Designing a minibinder against the chaperone SycN

A tryptophan on a beta strand was the most distinctive residue of this site, with a phenylalanine next in the chain and two helical leucines nearby. The target was SycN, a type III secretion chaperone from Lampropedia aestuarii, and its partner was a 73-residue minibinder. All the structures and binding effects described here were computed, and none was measured.

Target sequence: MSLEQALTELGQNIQLEISPAQAAQGLQLRLDSQARLGIAAHETHVRVHISHPVQAYETSPLLLRALKQDTMASGDALIQHGWFEQDAQDWFVQAIQIPLEQINATRLLQAIDLLMSRFELLRAS

Starting binder: GKLTIRAFEDDDGKLHVTAEYDDDDDDENLMFLFLIKKIGPNTLEVTAIVLRIDDDGDDFEVVAEKTEIFELQ

Co-folded model of the target and the binder:
Amino acid sequence: MSLEQALTELGQNIQLEISPAQAAQGLQLRLDSQARLGIAAHETHVRVHISHPVQAYETSPLLLRALKQDTMASGDALIQHGWFEQDAQDWFVQAIQIPLEQINATRLLQAIDLLMSRFELLRAS
Amino acid sequence: GKLTIRAFEDDDGKLHVTAEYDDDDDDENLMFLFLIKKIGPNTLEVTAIVLRIDDDGDDFEVVAEKTEIFELQ
């Protein structure tokens, strides 16, 4: 299934109309929590990422906690943790890469749910 | 341009990650995105991504990307 088709089906699952033009570019959404969801292809993988607005002092503690919570197994869904700053706003980022040949709406939904729940756990601890 | 990544853990256990990008064009609209993944008990996979953001802040271009493996003490 192509990324464009998977994004169209994803939109139906979350009750959002994603135009063919939007699906061809990838997906960028602002969520109710002020988080930003991004889904884009790069080479042989699709990167699903969620960026959360944070205070600058929160970034290092969040990163250290996230790295301590990561499993050391060679599991399929290792989460990348990161950060960036844009327009004087700091963002904490969590991302997962999915091989392009494995992409469908279900895998995208699972990735989104995983990243959202991992951030909730990360911030609560 | 050349992208160089440095990463180390200090005595307090804090992780320090920095990157330098030698940009021949002196581009002002560059941003650094760091992505870190633990791939072993003392091993980190660090990716630094240099992004150019256009004037509207809506579009970005990946200018450079480098992934390096770091062993922590």

In the starting model, the binder's third strand made backbone hydrogen bonds with target H81 and with that tryptophan, W83. Each design was compared with the parent sequence, meaning the best one up to that point.

1. The first edit was L33P, in the third strand, where the leucine rested against target F84. The design was predicted to come out behind the parent sequence and was dropped. No reliable bound arrangement emerged. Proline lacks an amide hydrogen and restricts the backbone, so it probably distorted the pairing strand.

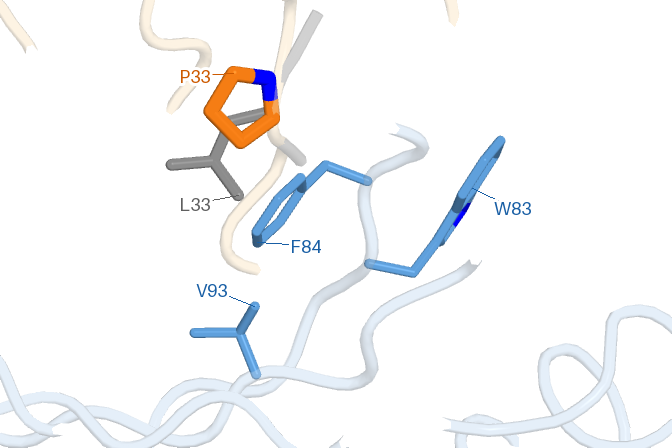
L33P beside target W83, F84 and V93, with the old side chain in gray, the new one in orange and target residues in blue. These views use one predicted model apiece and draw its polar contacts as dashes; some don't hold up in repeat predictions, and the text doesn't count them.

2. Next door came F34L. The phenylalanine lay against target W83 and also shared a backbone hydrogen bond with it. This edit yielded a looser binder in the prediction, and the parent stayed. The variant could not be placed with confidence, but leucine plausibly offered the tryptophan less surface than a flat ring did.

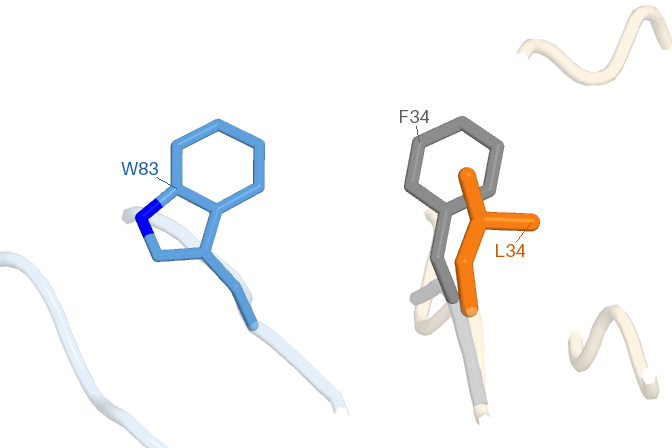
F34L beside target W83.

3. I36L changed a third-strand residue that sat among target L63, L67 and W83, its backbone bonded to H81. Under this edit, predicted binding was better, and the design became the parent. Leucine kept all those contacts. In addition, binder K37 gained a salt bridge with target D70, while binder K38 gained a backbone hydrogen bond to D70 and contact with T71. Moving the side chain's branch outward may have let this end of the strand settle against the helix.

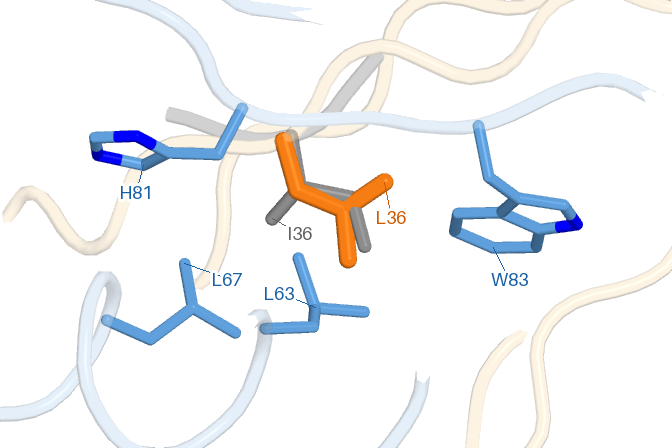
I36L with target L63, L67, H81 and W83.

4. F32V, L33W and L35Q arrived together on the same strand. Binder F32 had grazed target W83 and F84, L33 had met F84 and V93, and L35 had nestled against R47, Q80, V93 and A95. The design was computed to fall far behind the parent and was discarded. It had no dependable pose. A bulky tryptophan or a polar glutamine could have spoiled the packing, but the edits' effects could not be separated.

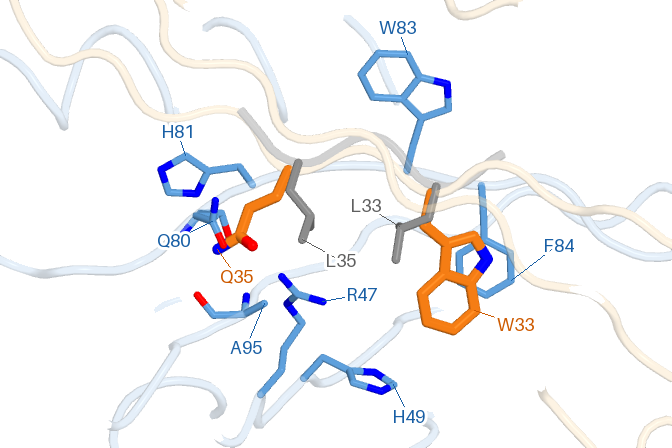
L33W and L35Q laid onto the earlier design's pose, with target residues including R47, Q80, F84 and A95.

5. L35I altered only the leucine that touched target R47, Q80, V93 and A95. It yielded a far looser predicted binder, so leucine remained. No convincing complex was found. Since the two residues are isomers, shape was the likely cause: isoleucine branches right beside the backbone, where this spot may have had little room.

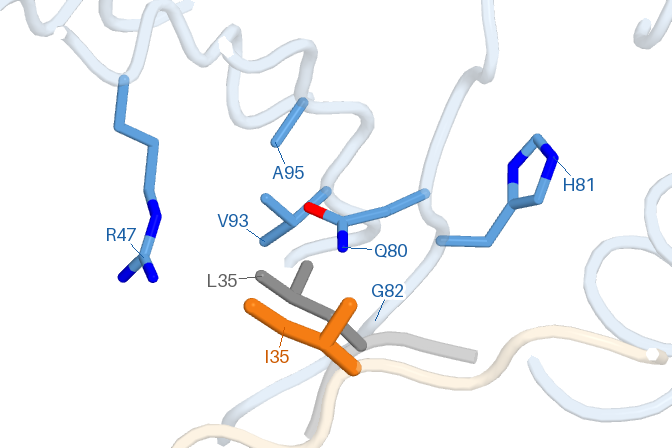
L35I with target R47, Q80, H81, G82, V93 and A95.

6. M31V replaced a methionine that leaned on target F84 from early in the third strand. Modelled binding was better, and the edit was carried forward. Valine still touched F84, and binder E65 gained a hydrogen bond to target H42. Valine's preference for beta structure may have steadied the strand.

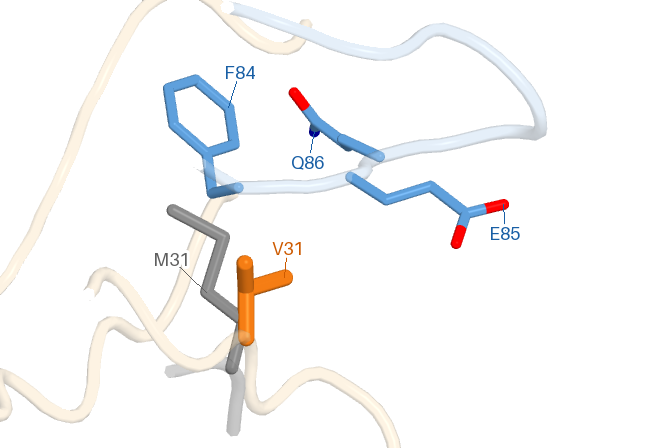
M31V with target F84, E85 and Q86.

7. D59E lengthened a binder loop residue that had no lasting contact with the target. The design came out about level with the parent in the calculation and was not kept. Glutamate found no steady partner either, which probably explained the indifference.

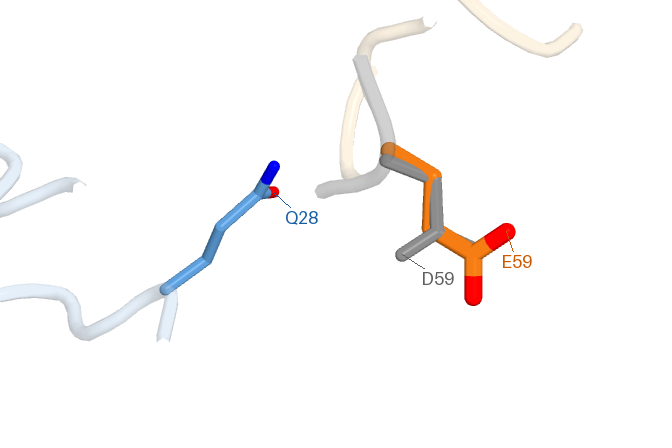
D59E near target Q28.

8. E45K reversed a charge in the fourth strand, where glutamate only brushed target Q80. The edit yielded a binder predicted to be roughly equivalent to the parent, which stayed. Lysine made no persistent contact, and binder L44 lost its touch on target L67. Apparently the charge here mattered little.

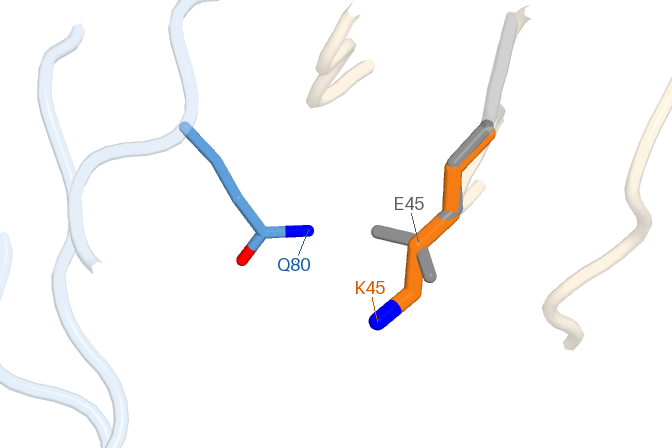
E45K near target Q80.

9. F34E put an acid in place of the ring that lay on target W83. Under this edit, computed binding was worse, and phenylalanine was retained. Glutamate merely skimmed target H81, G82 and W83, without the backbone hydrogen bond. Binder V17 and L36 also lost W83, and L44 lost target L67, although binder E45 gained a hydrogen bond to Q80. Together with F34L, this suggested that an aromatic ring helped organize the packing around the tryptophan.

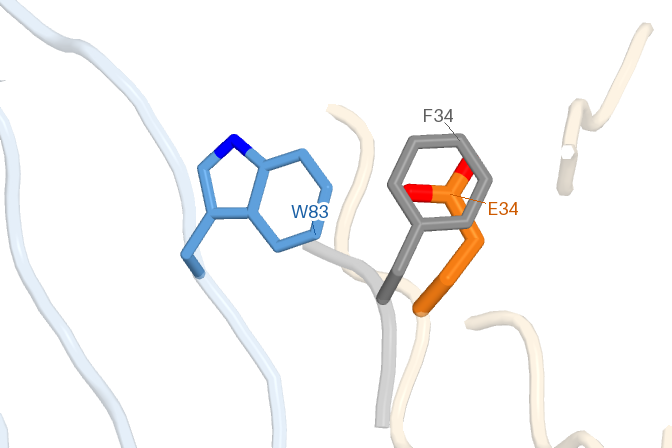
F34E beside target W83.

10. L33M exchanged the leucine that touched target F84 and V93. The design was predicted to come out ahead and became the parent sequence. Methionine kept both partners, while binder E65 lost its hydrogen bond to target H42. The contacts did not explain the gain, though a flexible, unbranched chain may have fitted the surface more comfortably.

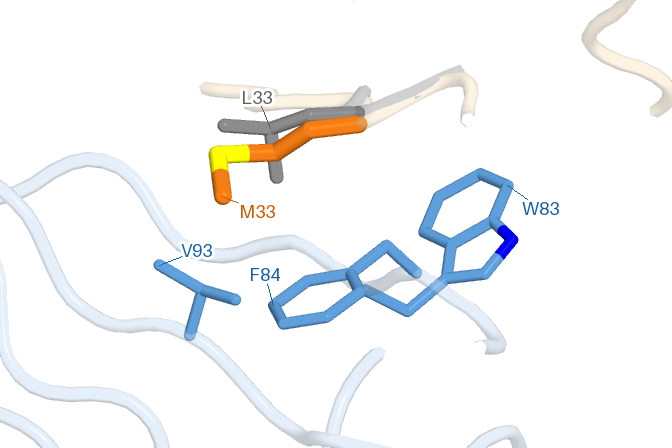
L33M with target W83, F84 and V93.

11. L36A shortened the side chain lodged among target L63, L67 and W83. It yielded a much looser binder in the model and was set aside. Alanine preserved the backbone hydrogen bond to target H81 but lost all that packing. Strand pairing alone seemed unable to make up for an unfilled hydrophobic patch.

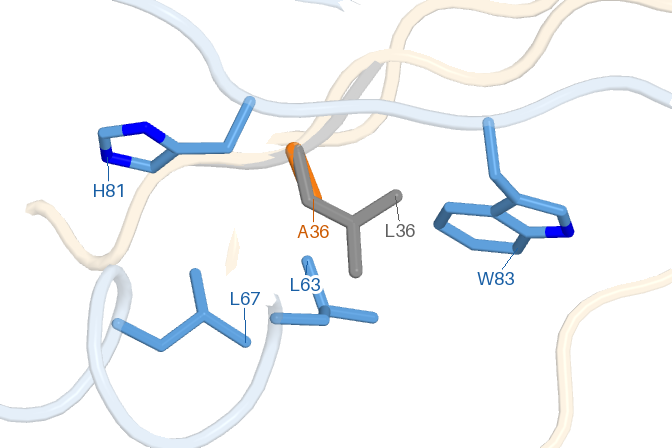
L36A with target L63, L67, H81 and W83.

12. This design combined L35I, E45D and F60L. Binder L35 had touched target R47, Q80, V93 and A95, and E45 had grazed Q80. F60, in the fifth strand, had lain against target Q28, R36 and F84, with a backbone hydrogen bond to Q28. Predicted binding was far worse, and the parent stood. I35 reached only Q80, D45 had no steady partner, and L60 kept only its packing against Q28. Binder L36 also lost target L63, and binder T47 its hydrogen bond to Q80. L35I was the likeliest cause, given its earlier result alone.

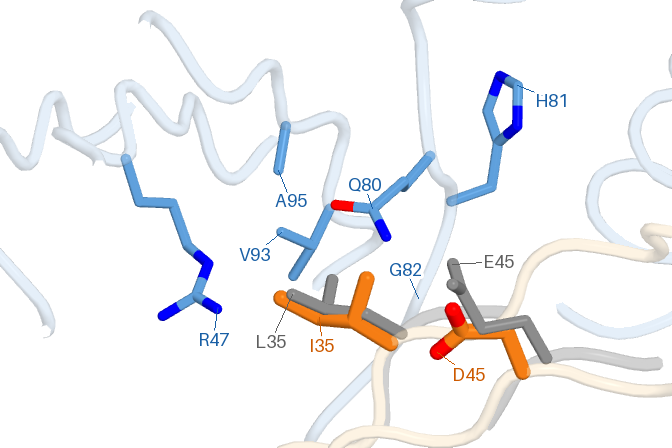
L35I and E45D with target residues including R47, Q80, V93 and A95.

13. F32W enlarged a third-strand ring that made only glancing contact with target W83 and F84. The design fell behind the parent in the prediction and was dropped. Tryptophan brushed the same residues and E85. Those contacts gave no clear reason, but perhaps the added bulk was hard to accommodate.

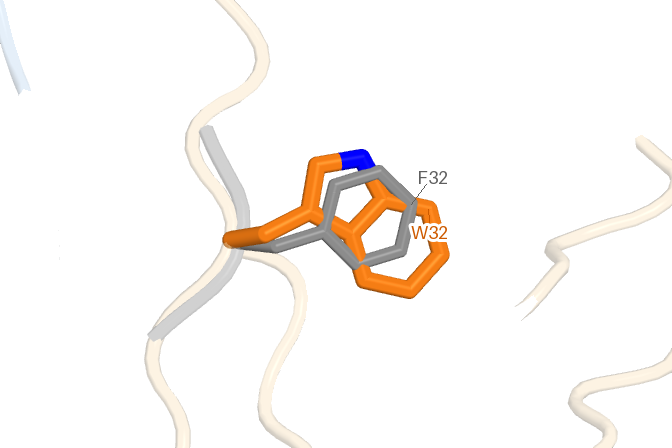
F32W, with no target residue close enough to be drawn.

14. F60L now came alone, at the ring that rested on target Q28, R36 and F84. It yielded a binder of about the same predicted strength, and phenylalanine stayed. Leucine scarcely reached Q28, so the ring's contacts apparently contributed little. That strengthened the suspicion of L35I in design 12.

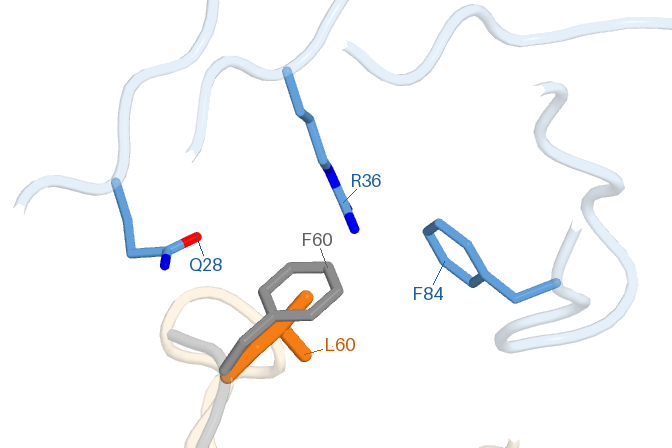
F60L with target Q28, R36 and F84.

15. F32V also came alone, replacing the ring that skimmed target W83 and F84. Computed binding was essentially unaffected, and the parent was kept. Valine skimmed the same pair. This peripheral position seemed to accept a smaller residue more readily than a larger one, which pointed to the other edits in design 4.

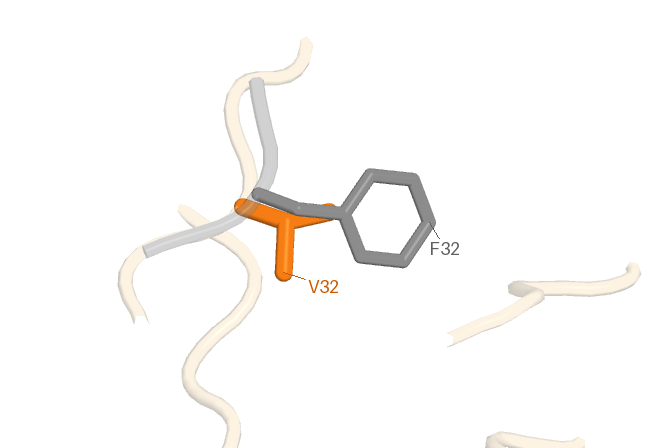
F32V, with no target residue near enough to show.

16. K38R, D58E and V62P were made together. Binder K38 had touched target T71 and made a backbone hydrogen bond to D70. Loop residue D58 had grazed target Q28 and R30, and fifth-strand V62 had no stable contact. The design was predicted to finish ahead, and all three edits were kept. R38 retained lysine's contacts and added packing against D70, E58 formed a salt bridge with R30, and P62 had no steady partner. Binder G57 and F60 engaged target Q86, while T47 lost its bond to Q80 and F60 its packing on Q28. The longer charged side chains may have helped, but no edit was isolated.

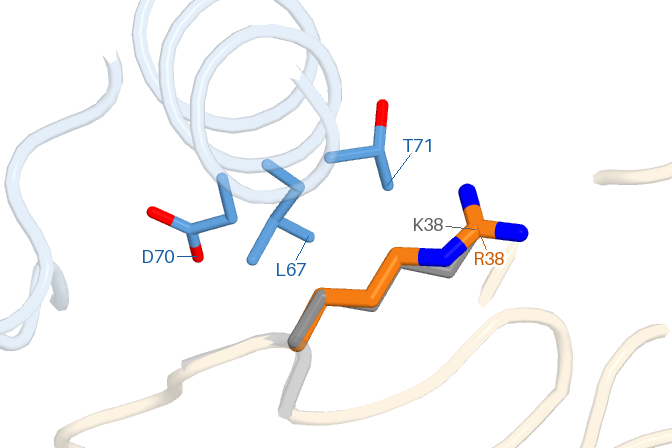
K38R with target L67, D70 and T71.

17. K37E reversed the charge of a third-strand lysine that formed a salt bridge with target D70, hydrogen bonded to the backbone of D76 and A77, and rested on A77. The edit yielded a looser predicted binder and was not adopted. Glutamate only brushed target L67, L78, I79 and Q80, and binder R38 lost its backbone bond to D70. An acid was probably repelled by the carboxylate and backbone carbonyls that had suited lysine.

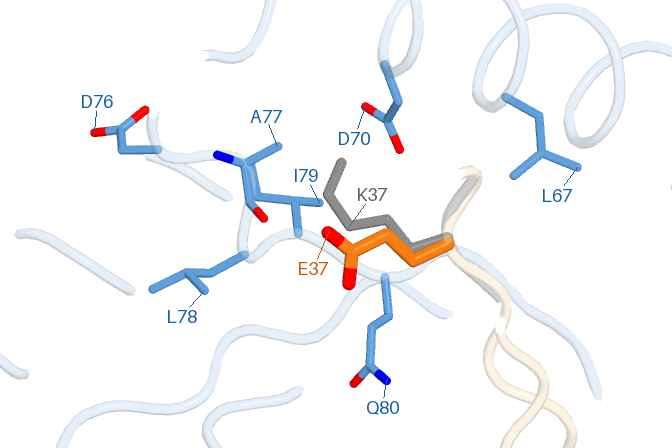
K37E with target residues including D70, D76, A77 and L78.

The best overall was design 16, which carried M31V, L33M, I36L, K38R, D58E and V62P. It was predicted to bind far better than the starting binder, with a confidently modelled interface.

Final binder: GKLTIRAFEDDDGKLHVTAEYDDDDDDENLVFMFLLKRIGPNTLEVTAIVLRIDDDGEDFEPVAEKTEIFELQ

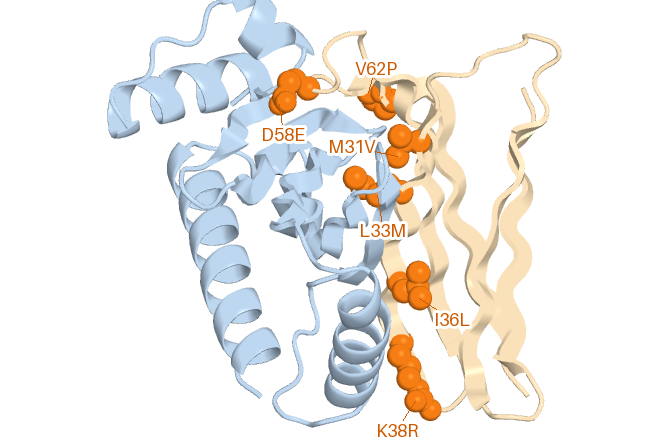
The whole final complex, with the target in pale blue, the binder in pale orange and side chains that differ from the start as orange spheres.

So what did this target want? The predictions favored a binder strand paired with target H81 and W83, bearing hydrophobic side chains of particular shapes. They preferred phenylalanine at binder position 34 against W83, leucine at 35 against R47, Q80, V93 and A95, and leucine at 36 against L63, L67 and W83. Valine at 31 and methionine at 33 suited the surface around target F84, and lysine at 37 suited D70 and the nearby loop. Arginine at 38, glutamate at 58 and proline at 62 were supported only as a group.

The predictions argued against proline at binder position 33, tryptophan at 32, losing the ring at 34, isoleucine at 35, a small residue at 36 and an acid at 37. Positions 45, 59 and 60 tolerated the single edits tried, whereas at the center of the pairing strand even the choice between leucine and isoleucine changed the predicted binding.